# Fitting a minibinder to a phage integrase domain from Orientia tsutsugamushi

How do you cover a helical surface where aromatic and aliphatic side chains sit among lysines and glutamates? Burying the greasy groups is favorable, but charges stripped of water need new partners. That is the problem posed by this site on a phage integrase central domain-containing protein from Orientia tsutsugamushi. All structures and effects here are model predictions, plausible but untested by experiment.

Target sequence: MRNRIKERERKANDITFKELCYKYIEEYAKIYTINWQKDAARIYNYGKLLFLKKIREIKRNDIEQIFNDISQDGKYATANQFLVTLSSIFNKAIKWELIDRNPTLRIDINTKCKQEKDV

Starting binder, 92 residues: NSPYEGTVAWLFFEIMDIVDEYVDDITAAKIRDALLELVRKGLMKKSTAEILSRAFRKLAEDPAPDASPQRIEVYARIADNLRDIAAKQPPD

Predicted starting complex, target first:
Amino acid sequence: MRNRIKERERKANDITFKELCYKYIEEYAKIYTINWQKDAARIYNYGKLLFLKKIREIKRNDIEQIFNDISQDGKYATANQFLVTLSSIFNKAIKWELIDRNPTLRIDINTKCKQEKDV
Amino acid sequence: NSPYEGTVAWLFFEIMDIVDEYVDDITAAKIRDALLELVRKGLMKKSTAEILSRAFRKLAEDPAPDASPQRIEVYARIADNLRDIAAKQPPD
Repeated sequence: MRNRIKERERKANDITFKELCYKYIEEYAKIYTINWQKDAARIYNYGKLLFLKKIREIKRNDIEQIFNDISQDGKYATANQFLVTLSSIFNKAIKWELIDRNPTLRIDINTKCKQEKDV
Repeated sequence: NSPYEGTVAWLFFEIMDIVDEYVDDITAAKIRDALLELVRKGLMKKSTAEILSRAFRKLAEDPAPDASPQRIEVYARIADNLRDIAAKQPPD
């Protein structure tokens, strides 16, 4: 009994990031957020590199590399928005008991966008 | 097979994945415009869904020589879901 319960829990909780994103959009964002369509576009544009990874295998460094690539293109606000979106997704994954920790924690956002601000 | 098949999120992600890989620039731009409308409005116009459904049906029936059986099945499932969406839409 103990091993069968753990095996079923592993299989039920061993989903890809793509499946988590489906669950997030369809069961949360469409219902409770105003701009869920922007979340969907942002996930595809910047998060699709993570799609085939199992969510328990996604580490802070995987996310930080994407964040840094967007920032290096000069898209600082976009990089911050991507991180906020991913953090929201992984917080829902914690609530749904699919993971234990949010891998976006301790990634610093861009706080100064002097190239794009003012004017 | 995803339990979210046929949802807006599923259609957007699966279609964009194919668009980015396989179609010429003109066709890709038309598909992107239709999907942007779907994402922005949560709705696809009947004529757009019909055109895209036929395009994916053709990809399923006459696939590239290197297309996997799984990829060919995804084309057919996209075509079916878009046909079903079109059937539910009012005329343009």

The binder lays its first helix and the preceding loop across the target's helices. Each candidate carries binder mutations and is compared with the template, the best design up to that point.

## Met16 to Ile

Met16, in the binder's first helix, rests against target Tyr44 and hydrogen-bonds to it through the backbone. Relative to the template, isoleucine is predicted to make a much poorer binder. The model finds no reliable placement for it. Branching so close to the backbone may fit badly here, and methionine stays.

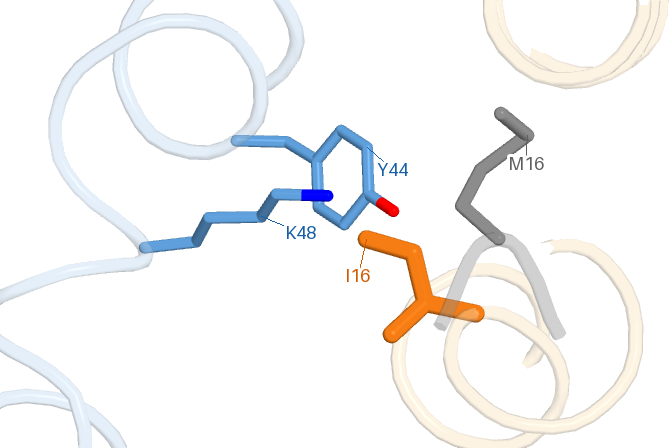
Met16 to Ile, overlaid on the template's pose near target Tyr44 and Lys48, with the old side chain gray, the new one orange and target residues blue. Here and below, any dashes link polar atoms that lie close in one sampled model; the text goes by what most predictions agree on, which may be fewer bonds.

## Asp20 to Tyr

One turn along, Asp20 touches and hydrogen-bonds to target Tyr44 and forms a salt bridge with target Lys48. The tyrosine mutant is expected to bind about as avidly as the template, which is kept. The ring lies against Tyr44 but makes neither polar interaction. Binder Asp17 gains a salt bridge to target Lys18, which may help offset the loss.

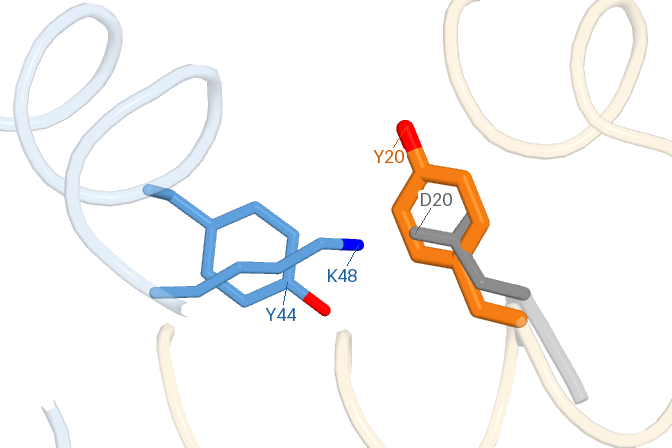
Asp20 to Tyr beside target Tyr44 and Lys48.

## Glu14 to Asp and Asp20 to Tyr

The same tyrosine is now paired with a shortening of Glu14, which reaches from the first helix to form a salt bridge with target Lys18 and a hydrogen bond with target Tyr22. This variant is computed to bind far less strongly than the template, with no dependable pose. Since Tyr20 alone is tolerated, suspicion falls on Asp14, or on the combination. Aspartate keeps the charge but has less reach and suits a helix less well.

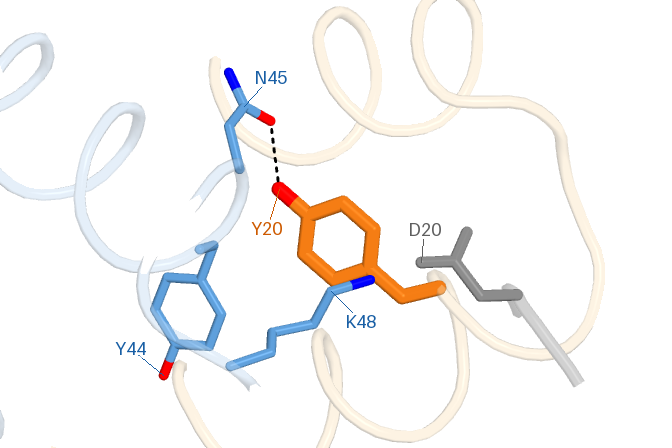
Asp20 to Tyr in the double mutant, with target Tyr44, Asn45 and Lys48.

## Pro3 to Ala and Phe13 to Glu

Pro3, in the binder's opening loop, only grazes target Glu19, whereas Phe13 sits among target Tyr22, Ile25, Ile43, Tyr44 and Phe51. Together the mutations are predicted to loosen binding greatly, and the complex becomes uncertain. A carboxylate in that hydrophobic pocket is the natural suspect, although this candidate cannot separate the two changes.

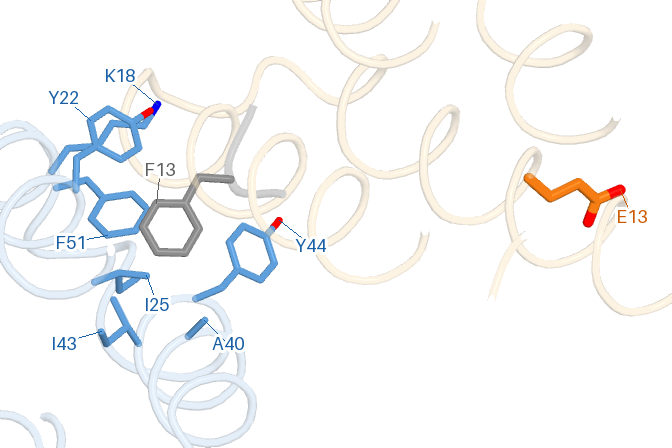
Phe13 to Glu, overlaid on the template's pose among target Tyr22, Ile25, Ile43, Tyr44 and Phe51.

## Thr7 to Met and Met16 to Arg

Thr7, just before the first helix, touches and hydrogen-bonds to target Glu26, while Met16 lies against target Tyr44. Judged against the template, the variant's modelled hold is much looser, and no convincing arrangement emerges. Losing the threonine hydroxyl could matter, as could bringing a positive charge near target Lys48. Neither mutation is kept.

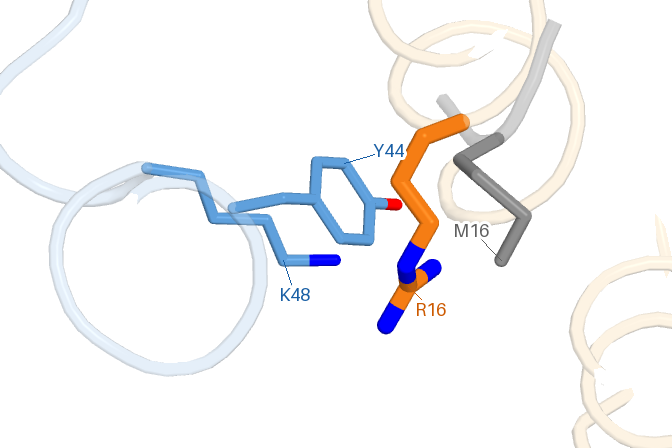
Met16 to Arg, superimposed on the template's pose near target Tyr44 and Lys48.

## Ala9 to His

Ala9, early in the first helix, contacts target Ile25 and Glu26 and hydrogen-bonds to the latter through its backbone. With histidine, predicted affinity rises sharply, and this becomes the template. His9 touches the same residues and hydrogen-bonds to Glu26. Binder Phe12 now reaches target Trp36, and Phe13 reaches target Lys18 and Ala40, although Glu14 loses its bond to target Tyr22. The gain may come from a reseated helix as much as from the imidazole itself.

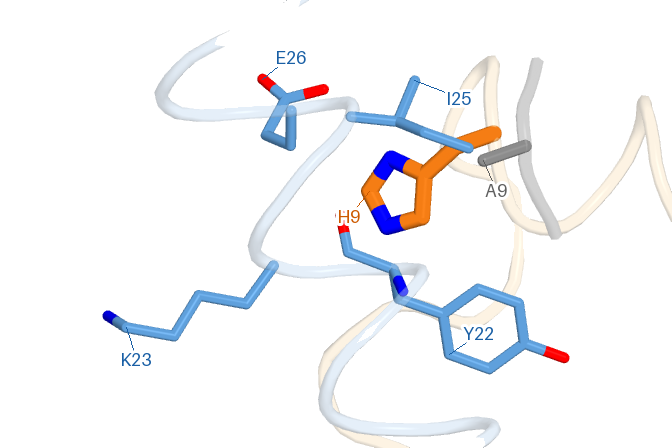
Ala9 to His among target Tyr22, Lys23, Ile25 and Glu26.

## Leu59 to Pro

In the His9 template, Leu59 of the third helix leans on target Gln37, Lys38 and Ala41. Proline is predicted to make a far poorer binder, one the model cannot place with confidence. Lacking an amide hydrogen, proline probably distorts the helix while also removing leucine's nonpolar reach.

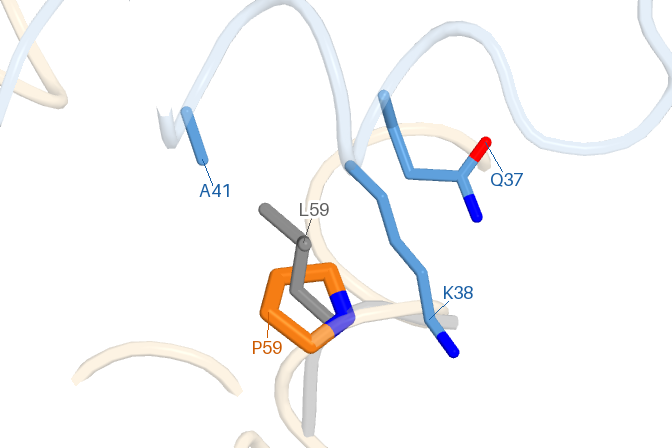
Leu59 to Pro, overlaid on the template's pose beside target Gln37, Lys38 and Ala41.

## His9 to Asn and Trp10 to Leu

His9 contacts target Ile25 and Glu26, and its neighbor Trp10 lies against target Tyr22. The double mutant is expected to bind much less avidly than the template. Asn9 hydrogen-bonds to target Glu26 and Lys30, and Leu10 still meets Tyr22, but binder Tyr4 loses contact with target Tyr22 and Lys23. Perhaps the smaller side chains support the opening loop less well. An extra hydrogen bond does not rescue the pair.

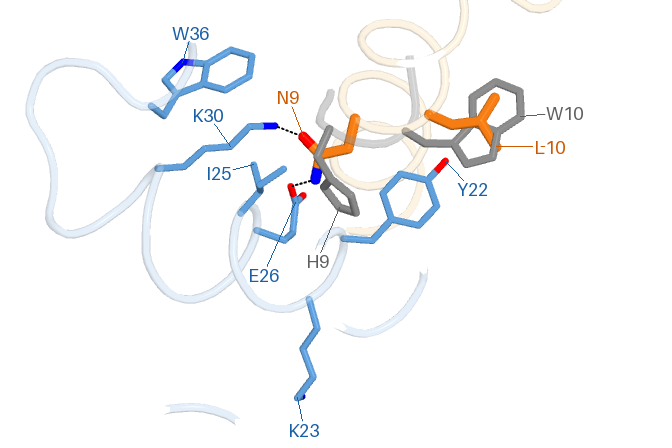
His9 to Asn and Trp10 to Leu near target Tyr22, Ile25, Glu26 and Lys30.

## Asp62 to Asn

Asp62, in the loop after the third helix, forms a salt bridge with target Lys38. The asparagine variant is computed to bind far less strongly than the template and has no trustworthy pose. Because the two side chains are nearly the same shape, the missing negative charge is the likeliest explanation.

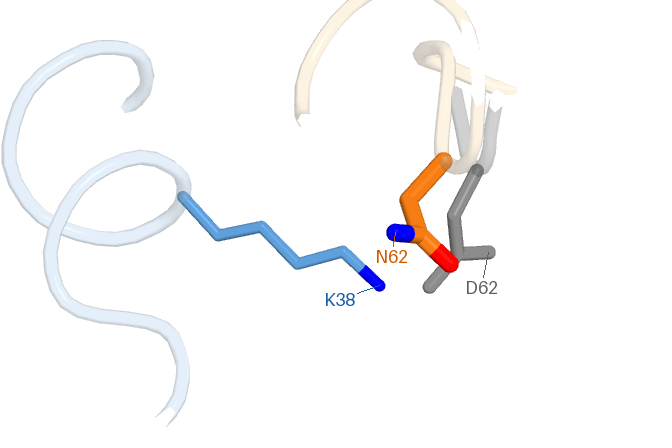
Asp62 to Asn, laid onto the template's pose next to target Lys38.

## Phe13 to Glu

In this template, Phe13 is surrounded by target Lys18, Cys21, Tyr22, Ile25, Ala40, Tyr44 and Phe51. Introduced alone, glutamate is predicted to loosen binding drastically, again leaving the complex unresolved. So this mutation needs no help from Pro3 to Ala. Presumably it leaves the pocket underfilled and buries a charge that nearby Lys18 cannot compensate.

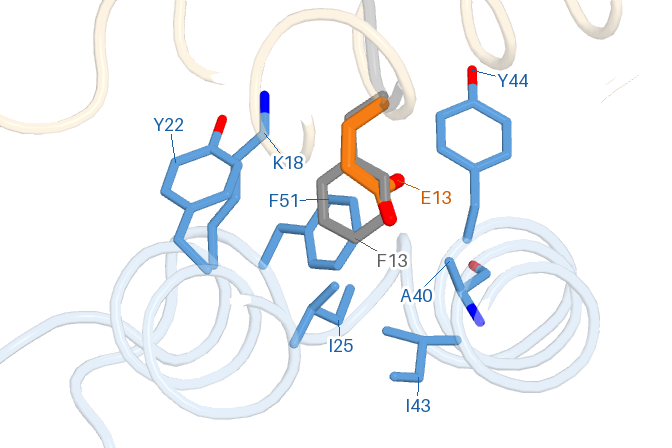
Phe13 to Glu, superimposed on the template's pose among target Lys18, Tyr22, Ile25, Ala40, Tyr44 and Phe51.

## Asp17 to Arg

Asp17, on the first helix, hydrogen-bonds to target Tyr44 and, in this template, pairs with target Lys48. The arginine variant's predicted hold is far looser, with no settled binding mode. Reversing the charge between target Lys18 and Lys48 probably turns attraction into repulsion. The His9 template stands.

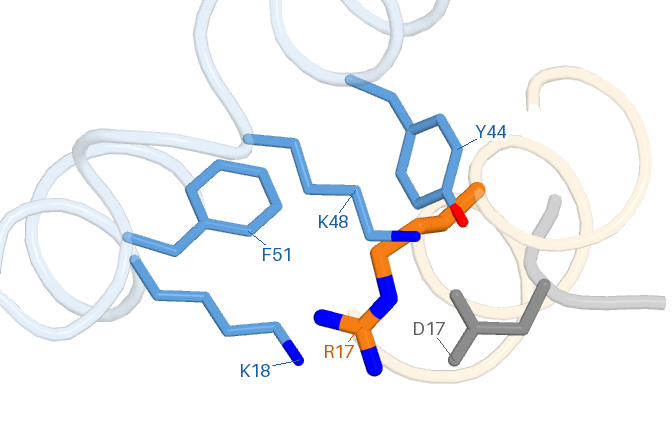
Asp17 to Arg, overlaid on the template's pose near target Lys18, Tyr44, Lys48 and Phe51.

## Tyr4 to Phe and Leu59 to Arg

Tyr4, in the opening loop, rests on target Tyr22 and Lys23, and Leu59 on target Gln37, Lys38 and Ala41. For the double mutant, predicted affinity falls. Phe4 now meets target Glu19 and Tyr22, while Arg59 keeps only Ala41. Binder His9 and Asp66 also lose their hydrogen bonds to target Glu26 and Tyr46, respectively. Arginine may sit poorly beside Lys38, but the missing tyrosine hydroxyl could equally contribute.

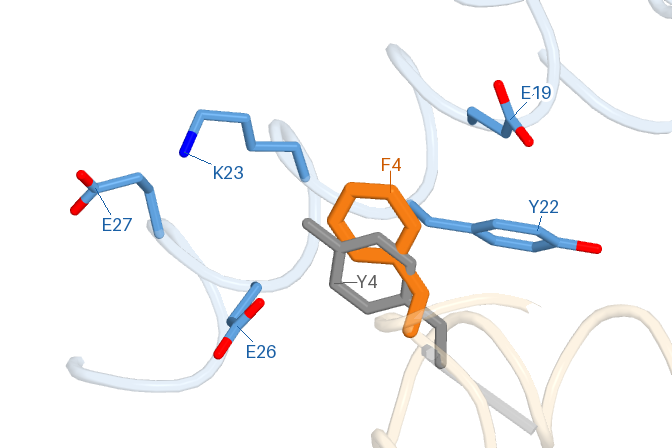
Tyr4 to Phe among target Glu19, Tyr22, Lys23, Glu26 and Glu27.

## Lys58 to Val

Lys58, in the third helix, lies against target Gln37. Valine is predicted to give an equivalent binder. It only brushes target Gln37 and Lys38, suggesting that the lysine's contact contributes little. The template keeps Lys58.

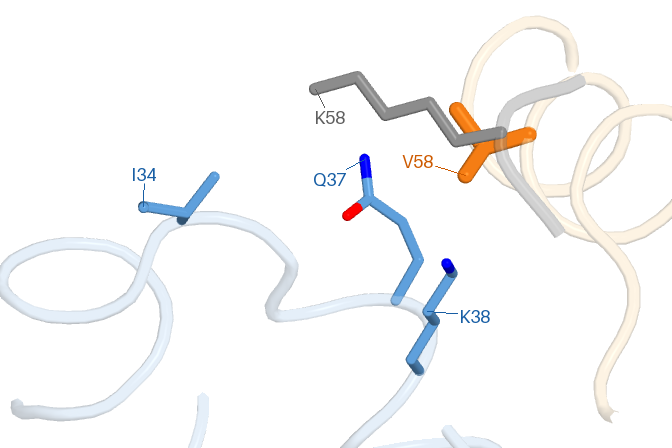
Lys58 to Val near target Ile34, Gln37 and Lys38.

## Asp25 to Asn and Arg77 to Ile

Neither binder residue makes steady contact with the target: Asp25 is in a loop and Arg77 in the fourth helix. The double mutant is expected to bind more avidly than the template and replaces it. The new side chains also stay off the interface, but binder Ala55 gains contact with target Gln37, and Asp66 with target Tyr46. The effect is presumably indirect, and the contacts reveal neither its mechanism nor which mutation matters.

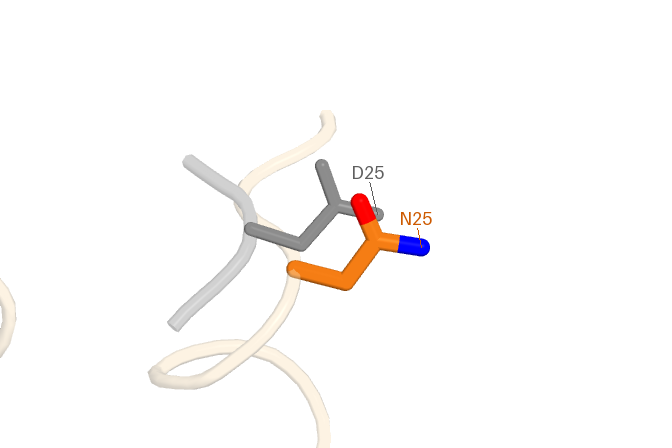
Asp25 to Asn, with no target residue close enough to draw.

## His9 to Ala

With Asn25 and Ile77 in place, His9 touches target Tyr22, Ile25 and Glu26, hydrogen-bonding to Glu26 and the Tyr22 backbone. The variant restoring alanine is computed to bind far more strongly and becomes the template. Ala9 touches the same residues and bonds to Glu26 through its backbone. Binder Val8 adds its own backbone bond to Glu26 and a contact with target Lys30, while Thr7 settles against Glu26.

A small side chain may let the start of the helix approach more closely. Yet histidine was strongly favored before Asn25 and Ile77 arrived, so the preference appears to depend on the rest of the binder.

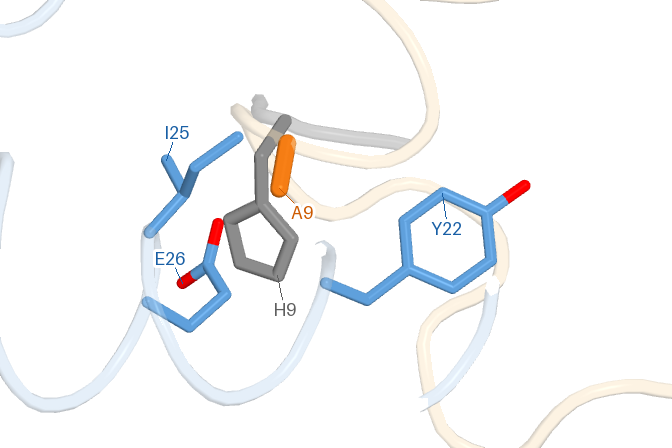
His9 to Ala beside target Tyr22, Ile25 and Glu26.

## Met16 to Tyr

Met16 now spans target Ala41 and Tyr44. Tyrosine is predicted to preserve binding at about the template's level. It keeps both contacts and hydrogen-bonds to target Asn45, while binder Leu59 loses touch with Ala41, so gains and losses may cancel. Bulk is evidently tolerable in this template, consistent with shape having been isoleucine's problem. Methionine is retained.

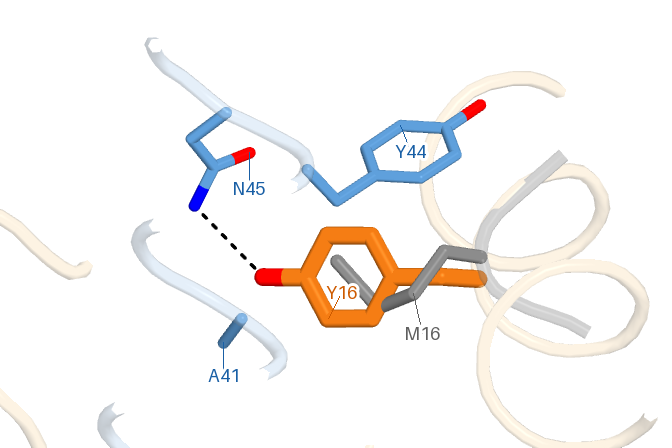
Met16 to Tyr among target Ala41, Tyr44 and Asn45.

## Asp17 to Tyr

Here Asp17 touches and hydrogen-bonds to target Tyr44, without a salt bridge to Lys48. The tyrosine variant's modelled hold is neither firmer nor looser, so the template is unchanged. The ring only skims Tyr44. That hydrogen bond therefore seems dispensable, and arginine's earlier penalty more likely reflects its positive charge.

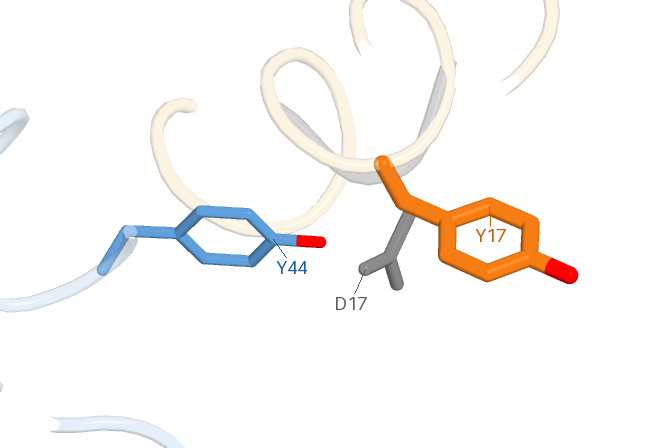
Asp17 to Tyr next to target Tyr44.

## Val8 to Ile

Val8, at the start of the first helix, lies against target Lys30 and Trp36 and bonds to target Glu26 through its backbone. With isoleucine, predicted affinity stays level. The contacts are unchanged, so the extra carbon seems to find nothing useful, and valine stays.

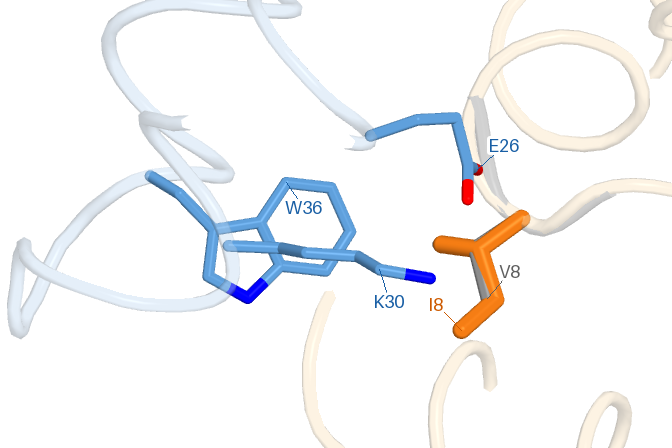
Val8 to Ile near target Glu26, Lys30 and Trp36.

## What this target wants from a binder

The best design is the starting binder with Asp25 to Asn and Arg77 to Ile, position 9 having returned to alanine. It has a confidently modelled interface and is predicted to bind far better than the start.

Final sequence: NSPYEGTVAWLFFEIMDIVDEYVDNITAAKIRDALLELVRKGLMKKSTAEILSRAFRKLAEDPAPDASPQRIEVYAIIADNLRDIAAKQPPD

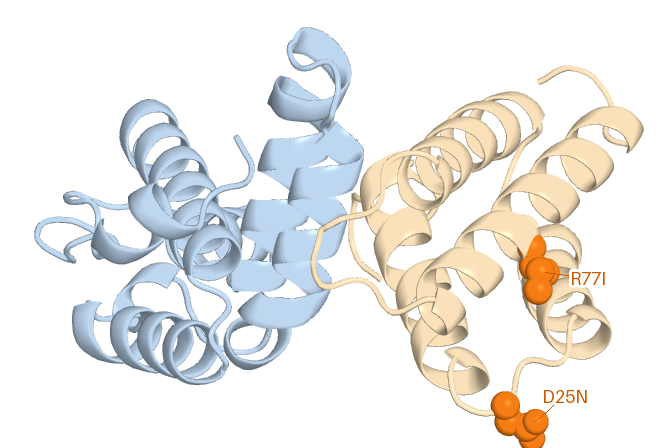
The final complex, with the target pale blue, the binder pale orange and side chains that differ from the start as orange spheres.

The predictions favor a hydrophobic face on the binder's first helix. Phe13 fills the pocket lined by target Tyr22, Ile25, Ile43, Tyr44 and Phe51, flanked by Trp10 against target Tyr22 and Phe12 against target Trp36. Position 16 accepts methionine or tyrosine over target Tyr44, and position 8 valine or isoleucine. In the final background, alanine is preferred at position 9, with the backbone there and at Val8 bonding to target Glu26.

On the other flank, the predictions favor leucine at binder position 59 and a negative charge at 62, facing target Lys38. Positions 17, 20 and 58 each tolerate a neutral replacement, without gain. The changes to avoid are a charge at 13, isoleucine at 16, arginine at 17, proline at 59, neutralizing Asp62 and probably shortening Glu14. Residues away from the interface deserve attention too, since the only mutations retained make no steady contact with the target.